The target is a fibronectin type-III domain of human Brother of CDO. The site spans strands and loops, with the basic side chains of arginines and lysines lying around a proline-rich stretch near the domain's C-terminus.

Target sequence: APDRPTISTASETSVYVTWIPRGNGGFPIQSFRVEYKKLKKVGDWILATSAIPPSRLSVEITGLEKGTSYKFRVRALNMLGESEPSAPSRPYVVSG

The binder is an antibody Fv, with this starting sequence: VH: QVQLQQSGPRLVRPSQTLSLTCAISGDSITNAYVDWSWIRQSPSRGLEWLGRTDVYSRVTNEYAVSVKSRITVNPDTSRNQFTLQLNSVTPEDTALYYCARVLNDDDDNYFDYWGQGTLVTVSS VL: QSALTQPASVSGSPGQSITISCTGTSSDFGANSLVTWYQQHPDKAPKVLLYYDDQRASGVSSRFSGSKSGNTASLTISGLQAEDQADYHCSSVLRNGQYVFGGGTKLTVL

Folding the sequences together gives this model.
């Protein structure tokens, strides 16, 4: 699993998500995927983006609600399947 | 069972550096689902968060704006502990100092374990 | 001068309900900021009661409930009991990543 991602400001409705990969379980990482969860909401994690090339360790996640708190997590995928998710980011309020 | 054990001097003179240590048992300072903080409490200011360290993959520190020019939090992974250094203290820094863990899992974010507290007096 | 303002004290009789308010005064505190409530008995460290405005921590009685409207969060204790006599602190994480606490409220059970 990747390390806990770091969140930084992008726009009023988007954030940058940055992570550090950890070991690959003996096979090369093929891609990453990023999931998010809106805090205070019942439900599972929502897929934000997938098929992120293994060379990329950062992505802008758009379509977020201004002033709303979120957590993000990252998974690595290799030929055996997807990893356990990273630990979640700290709660982050999308700037406005 | 997680325990945070504090140590350090209880009396510090003005202009000197306040130094406290928090030793962790029952958890690792590198736990990916937590971070480690210092908080102080005084009658005039109540509870006041001072700063945190996150040491899972690399050391990342954040400090309260009110003290960030004077504060350093140093993790020591080999001893499973972290320290507070607060420089250039004044009597306004007199307080009960706590170390504390923040749990940040999928659904939670709050201080779940606290040290026993160390009353530090800043006086000539 | 905390970014979160609480009344200094409140009181109530056993069996009654009381409410403690927590109002944000910083521009970084808004309707979507999440509030955590801690109970602190004398000579003890604080203990979490509620987080994310209204979610009870494990083992916390349903007598404790929370709400938030605009810039004001509320902790309500129903069926007041003698052991509820304690200090109560609200806290939040501001948009800039800073943890903040309210000034605290002393609850006296008469």
């Amino acid at each position: 699993a990747p390390d806990r991602p770091t969140i930084s400001t992008a726009s009023e409705t988007s954030v940058y998500v940055t992570w550090i990969p950890r070991g690959n379980g003996g096979f090369p990482i093929q891609s990453f995927r990023v999931e998010y969860k809106k805090l205070k909401k019942v439900g599972d994690w929502i897929l934000a983006t997938s098929a992120i090339p293994p060379s990329r360790l950062s992505v802008e996640i758009t379509g977020l609600e201004k002033g709303t708190s979120y957590k993000f997590r990252v998974r690595a995928l290799n030929m055996l399947g997807e990893s356990e998710p990273s630990a979640p980011s700290r709660p982050y309020v999308v700037s406005g | 069972q997680v325990q945070l054990q504090q140590s350090g001097p209880r009396l510090v003179r003005p202009s000197q550096t306040l130094s406290l240590t928090c030793a962790i048992s029952g958890d690792s300072i590198t736990n990916a689902y937590v971070d480690w903080s210092w908080i102080r409490q005084s009658p005039s200011r109540g509870l006041e968060w001072l700063g945190r360290t996150d040491v899972y993959s690399r050391v990342t520190n954040e400090y309260a704006v009110s003290v960030k020019s004077r504060i350093t939090v140093n993790p020591d992974t080999s001893r499973n502990q972290f320290t507070l250094q607060l420089n250039s203290v004044t009597p306004e820094d007199t307080a009960l100092y706590y170390c504390a863990r923040v749990l940040n899992d999928d659904d939670d974010n709050y201080f779940d374990y606290w040290g026993q507290g160390t009353l530090v007096t800043v006086s000539s | 001068q905390s970014a979160l303002t609480q009344p200094a004290s409140v009181s109530g009789s056993p069996g009654q309900s009381i409410t403690i308010s927590c109002t944000g005064t910083s521009s970084d505190f808004g309707a979507n900021s999440l509030v955590t409530w801690y109970q602190q008995h004398p000579d003890k460290a604080p203990k979490v009661l509620l987080y994310y405005d209204d979610q009870r921590a494990s083992g916390v009685s349903s007598r404790f409930s929370g709400s938030k409207s605009g810039n004001t969060a509320s902790l309500t204790i129903s069926g007041l009991q003698a052991e509820d006599q304690a200090d109560y602190h609200c806290s939040s994480v501001l948009r800039n990543g800073q943890y903040v606490f309210g000034g605290g409220t002393k609850l006296t059970v008469l």

Binder residues are labelled heavy or light, and numbering runs sequentially along each chain rather than following an antibody scheme. All structures and effects described here are model predictions, and none has been tested experimentally. Each variant is built on the current lead, which at first is the starting design.

## Light N32D + R95P

In complex with the target, the light N32D + R95P variant is predicted to lose a great deal of affinity. In the current lead, light N32 rests against target G67 and T68, and light R95 against target V93. The variant has no reliable modelled pose, so the effects of the new charge and the rigid proline cannot be separated.

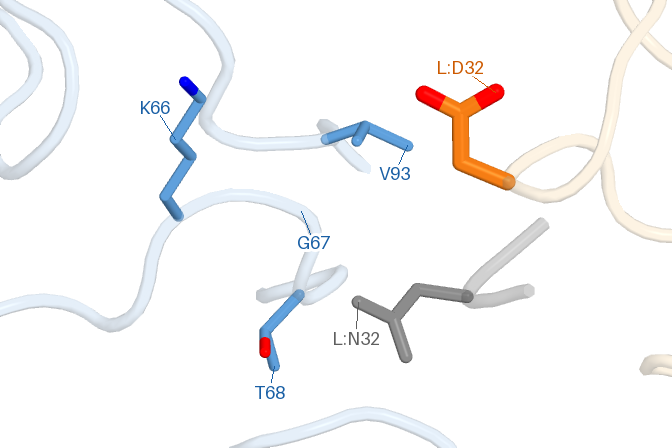
Light N32D near target G67, T68 and V93, with the old side chain in gray, the new one in orange and target residues in blue. Throughout, dashed lines are the polar contacts of just the one model drawn; some don't hold up in repeat predictions, and the text doesn't count them.

## Heavy Y56R + D105I

The predictions suggest that heavy Y56R + D105I leaves affinity far lower. Heavy Y56 normally lies against target D3 and R22, while the heavy D105 backbone hydrogen-bonds to target K71. An arginine might be repelled by target R22, but the variant cannot be placed confidently enough to tell.

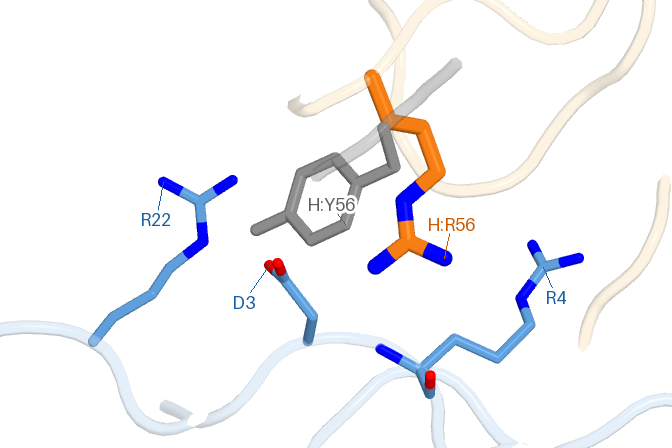
Heavy Y56R beside target D3, R4 and R22.

## Heavy Y33I + N104Q + light N32L

Under heavy Y33I + N104Q + light N32L, computed binding is much worse. Heavy Y33 covers target A87 and P88, and light N32 meets target G67 and T68. Heavy N104 hydrogen-bonds to target K71 and the backbone of P88 and S89, a network that a longer amide may fit poorly. The new contacts are uncertain, and any of the replacements could be responsible.

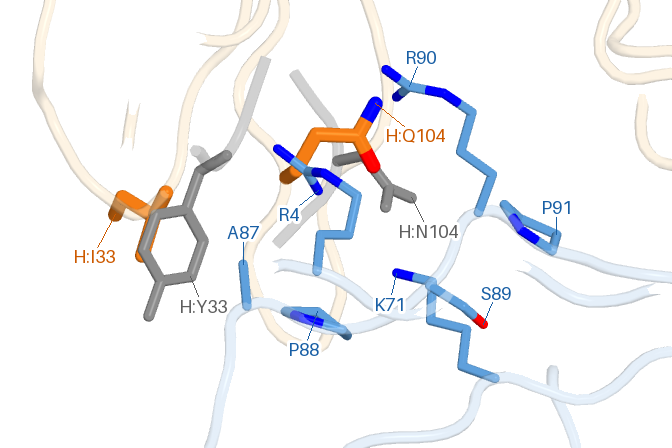
Heavy N104Q and Y33I with target K71, A87, P88 and S89.

## Heavy Y33F + R52H + D54K

Heavy Y33F + R52H + D54K is modelled as a strongly affinity-reducing change. Phenylalanine keeps the ring that meets target A87 and P88, and histidine replaces an arginine close to the like charge of target R90. Lysine reverses the charge of heavy D54, which forms salt bridges with target R4 and R90. Repulsion is plausible, though no dependable pose is available to show it.

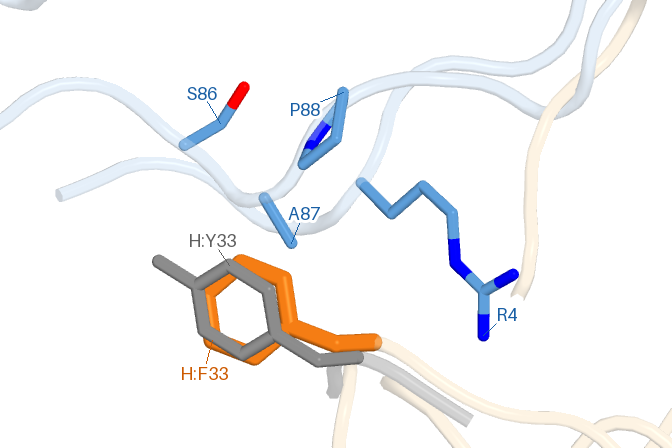
Heavy Y33F, overlaid on the earlier pose, near target A87 and P88.

## Light N32S + Y52W + D54E

It would seem that light N32S + Y52W + D54E leaves predicted affinity much lower. Light Y52 sits against target L39 and hydrogen-bonds to K71, light N32 contacts target G67 and T68, and light D54 only grazes target K40. Tryptophan adds bulk and lacks the tyrosine hydroxyl, which may matter, but the variant's placement is unresolved.

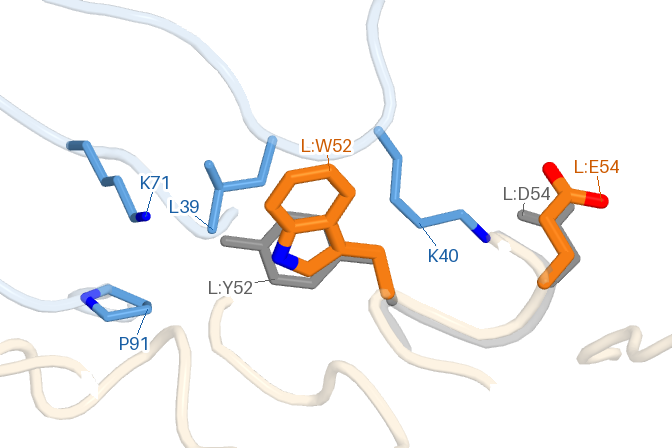
Light Y52W and D54E, overlaid on the earlier pose, with target L39, K40 and K71.

## Heavy Y33D + D35R + R52Y

With heavy Y33D + D35R + R52Y, binding is expected to be far worse. The replacements remove the ring over target A87 and P88, turn a salt-bridge partner of target R90 positive, and exchange the arginine beside R90 for tyrosine. No trustworthy pose emerges, so lost packing and charge repulsion remain inferences.

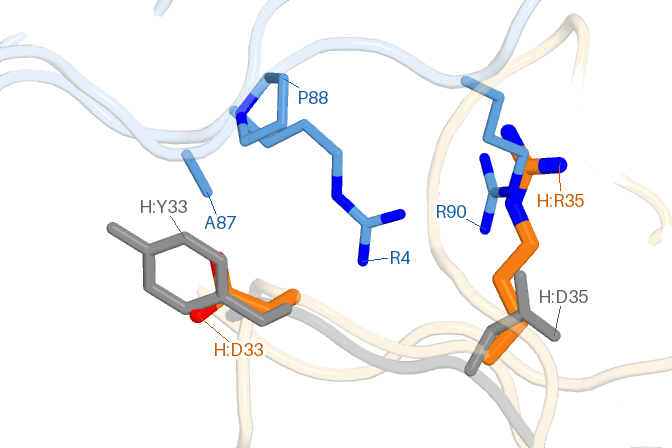
Heavy Y33D and D35R, overlaid on the earlier pose, with target R4, A87, P88 and R90.

## Light S33E + V93L

Light S33E + V93L is predicted to be an affinity-enhancing change. Neither original residue contacts the target steadily, whereas light E33 reaches target V93 and light L93 lies against target R90. The longer side chains probably fill unused space, though their contributions are not separated. Elsewhere, heavy S57 gains contact with target R22 and light R95 with target Y92, while heavy D106 loses its salt bridge to target R73. This variant becomes the current lead.

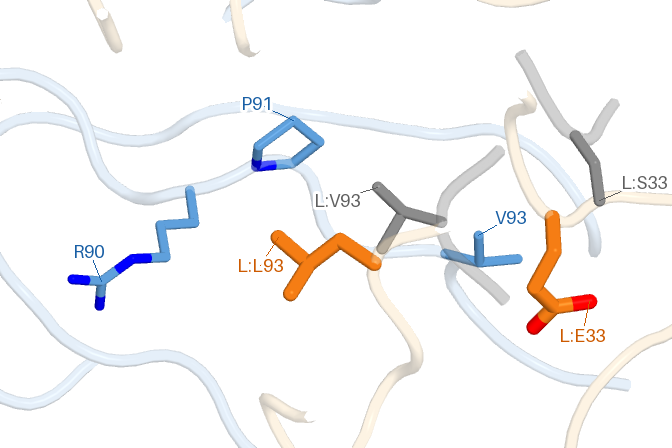
Light V93L and S33E with target R90, P91 and V93.

## Heavy D35E + D54S + D106A

Heavy D35E + D54S + D106A appears to leave computed affinity lower. Heavy E35 keeps the salt bridges to target R4 and R90 and adds packing against both, and heavy E62 gains a bridge to R90. However, heavy S54 scarcely reaches the arginines that the aspartate paired with, and heavy A106 touches target W45 without the former hydrogen bond. These polar losses may outweigh the gains, and the current lead stays.

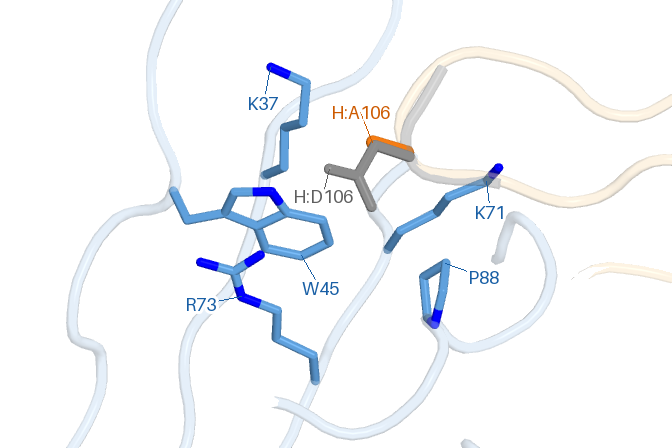
Heavy D106A among target K37, W45, K71 and R73.

## Heavy R58E + N109F

Under heavy R58E + N109F, modelled binding is far worse. In the current lead, heavy R58 leans on target I20 and heavy N109 on target P91. Glutamate could be repelled by nearby target D3, or phenylalanine could crowd the interface. The variant's pose is too uncertain to decide.

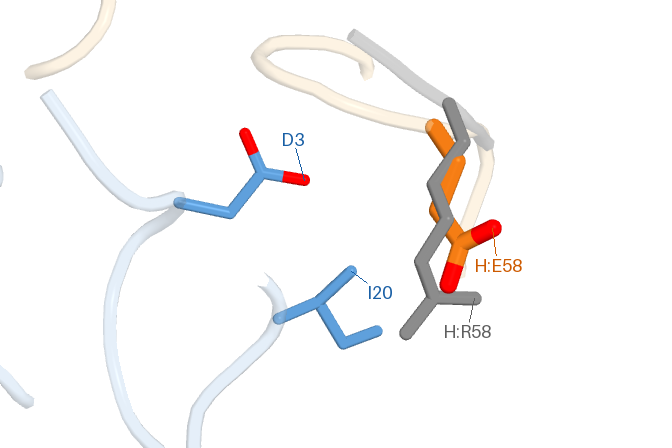
Heavy R58E, overlaid on the earlier pose, near target D3 and I20.

## Heavy D35E

On its own, heavy D35E is an affinity-enhancing change in the predictions. Glutamate preserves the salt bridges with target R4 and R90 and also packs against R90, presumably thanks to its extra methylene. This suggests that the earlier loss with heavy D35E + D54S + D106A comes from one or both of the other replacements. Heavy E35 is carried into the current lead.

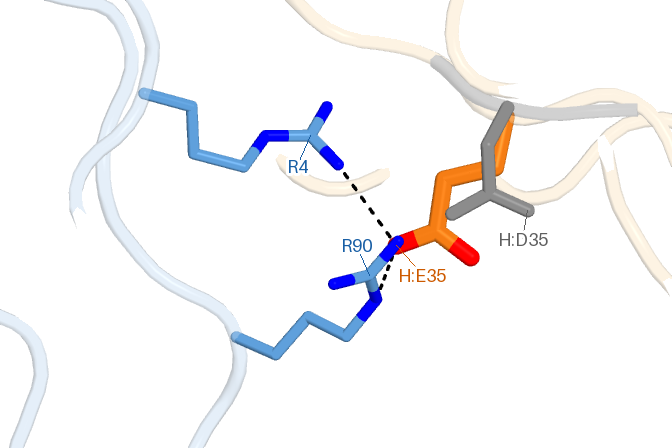
Heavy D35E with target R4 and R90.

## Heavy D105K + light E33A

It would seem that heavy D105K + light E33A leaves expected affinity far lower. Heavy K105 loses the backbone hydrogen bond to target K71. The heavy D106 backbone takes it over, but that residue gives up its hydrogen bond and packing with target W45. Light position 33 only brushes target V93 before and after, so a shifted heavy CDR-H3 loop is the likelier, though unproven, explanation.

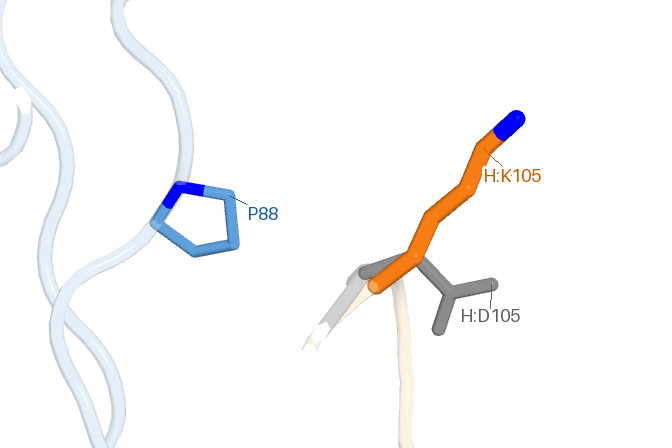
Heavy D105K near target P88.

## Heavy D108G + light N32Y + R95P

Under heavy D108G + light N32Y + R95P, predicted binding is essentially unaffected. Heavy G108 retains the backbone hydrogen bond to target K71, and light Y32 contacts target G67 and V93 as the asparagine does. Light P95 loses the arginine's hydrogen bonds to target T9 and S95 and most of its packing on Y92 and V93, while light L93 gains contact with target P91. The contacts do not fully explain the even result, and the variant is not kept.

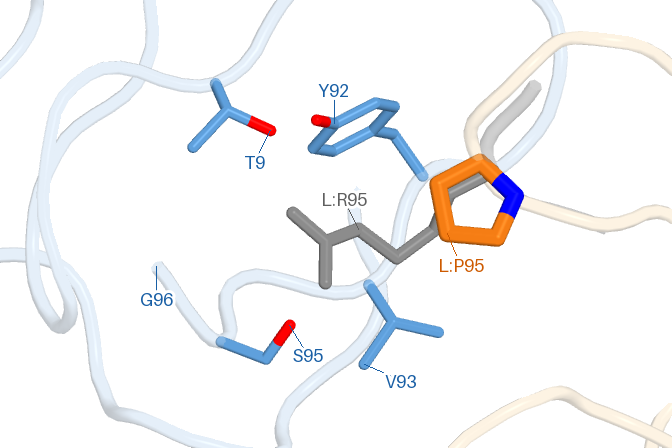
Light R95P with target T9, Y92, V93 and S95.

## Heavy A32K

Heavy A32K is computed to be a roughly affinity-neutral change. The alanine's backbone hydrogen bond to target R4 gives way to a lysine that bonds to the target P85 backbone and lies against A87. Heavy E35 gains packing on target R4, but heavy V34 loses its backbone bond there, heavy Y33 leaves target A87, and heavy Y56 leaves target D3. Gains and losses seem to cancel, and the current lead is unchanged.

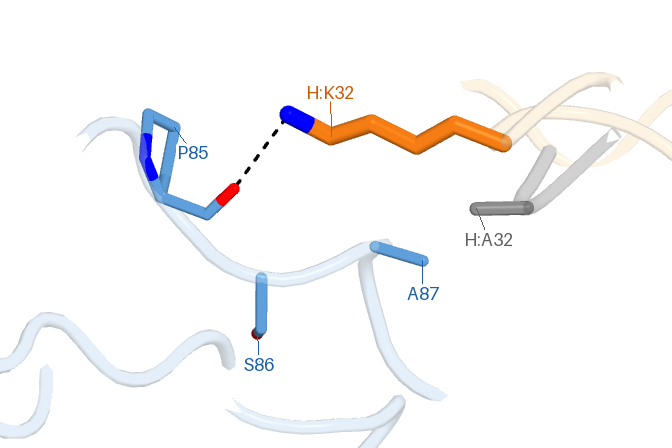
Heavy A32K beside target P85, S86 and A87.

## Heavy R58L + D108Y

The predictions indicate that heavy R58L + D108Y leaves affinity lower. Heavy L58 still meets target I20, and heavy Y108 keeps the backbone bond to target K71. Heavy E35 gains packing on target R4, while heavy S57 loses its hydrogen bond to target D3. That loss, along with the removal of a positive charge near D3, may account for the decline.

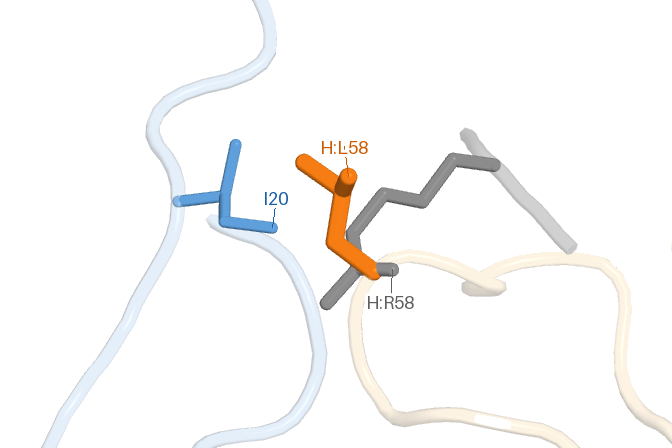
Heavy R58L at target I20, with the old binder overlaid on the new pose.

## Heavy E35L

With heavy E35L, binding is predicted to be much worse. Leucine cannot form the glutamate's salt bridges to target R4 and R90, and the complex no longer settles into a reliable pose. Since aspartate and glutamate both support the interface, negative charge seems to be what this position needs.

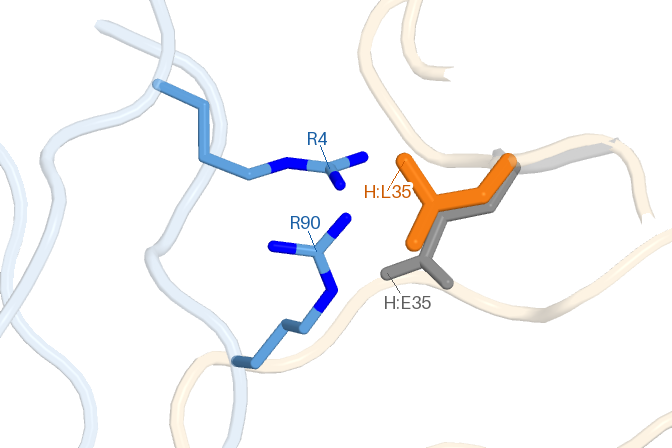
Heavy E35L, overlaid on the earlier pose, with target R4 and R90.

## Heavy A32K + E35D + D108R

Heavy A32K + E35D + D108R is modelled as an affinity-enhancing change. Heavy K32 again trades target R4 for P85 and A87, with the same losses at heavy Y33, V34 and Y56. Heavy D35 keeps only the salt bridge to target R90, heavy R108 preserves the backbone bond to target K71, and heavy N104 gains packing on R90. These contacts do not readily explain the gain: heavy A32K alone is neutral, glutamate is favored at heavy 35 in the earlier setting, and heavy D108R is not tested alone. The replacements enter the current lead together.

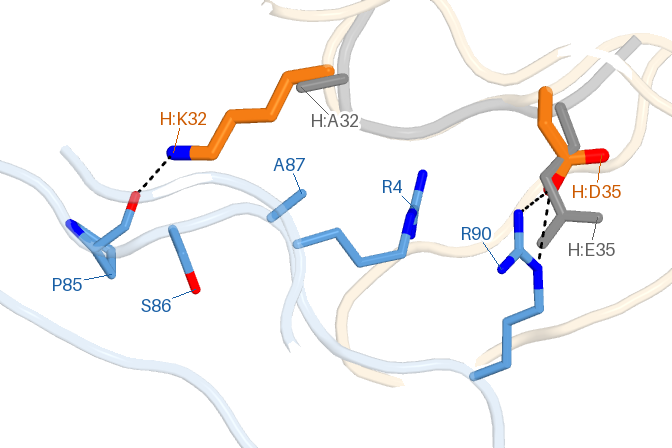
Heavy A32K and E35D with target R4, P85, A87 and R90.

## Light E33V + L34H

It would seem that light E33V + L34H leaves predicted affinity about where it was. Light position 33 still hardly reaches target V93. Light H34 keeps the leucine's contact with target S69, adding a hydrogen bond to it and packing on V93. The salt bridge to target K40 passes from light D53 to light D54, light N32 exchanges target G67 for a bond to S95, and heavy D106 meets target K37. This looks like an even trade, and the current lead stays.

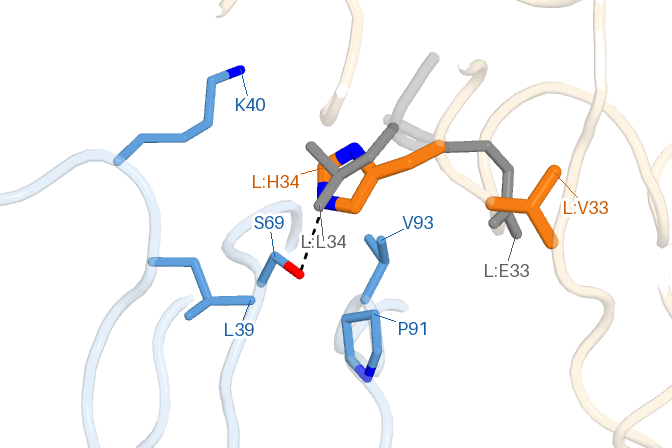
Light L34H and E33V with target L39, S69 and V93.

## The resulting design

The best design overall carries heavy A32K + D108R + light S33E + V93L, with heavy 35 back at aspartate. It is predicted to bind far better than the start, and its interface is modelled with confidence.

Final sequence: VH: QVQLQQSGPRLVRPSQTLSLTCAISGDSITNKYVDWSWIRQSPSRGLEWLGRTDVYSRVTNEYAVSVKSRITVNPDTSRNQFTLQLNSVTPEDTALYYCARVLNDDDRNYFDYWGQGTLVTVSS VL: QSALTQPASVSGSPGQSITISCTGTSSDFGANELVTWYQQHPDKAPKVLLYYDDQRASGVSSRFSGSKSGNTASLTISGLQAEDQADYHCSSLLRNGQYVFGGGTKLTVL

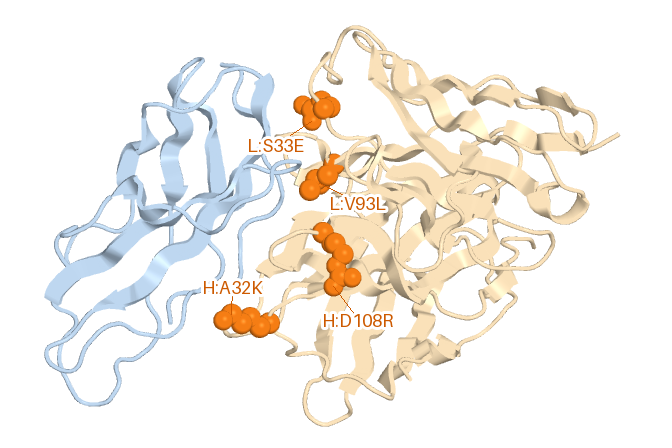
The whole final complex, with the target in pale blue, the binder in pale orange and side chains that differ from the start as orange spheres.

## What the target wants

The predictions favor acidic side chains facing the target's basic residues. The clearest case is heavy 35, opposite target R4 and R90, where aspartate or glutamate serves and leucine does not. Heavy D54 pairs with the same arginines, heavy D107 with target K37, and light D53 with target K40.

They also favor keeping the polar residues heavy N104, D105 and D106, which hydrogen-bond to target K71, W45 and the P88–S89 backbone. Around these, the favored design has tyrosines at heavy 33 and light 52 against target P88 and L39, arginine at heavy 58 by target D3, and the longer light E33 and L93 as a pair. Support for these comes from combined replacements, so individual assignments are tentative.

Heavy 108 bonds through its backbone with every side chain tried, and heavy 32 and light 33 and 34 allow some variation. Light 32 and 95 tolerate replacement in one combination but not in another. The predictions argue against removing the acid at heavy 35, and against combinations that put positive charge at heavy 35, 54 or 105, take it away from heavy 58, or disturb the heavy CDR-H3 hydrogen bonds.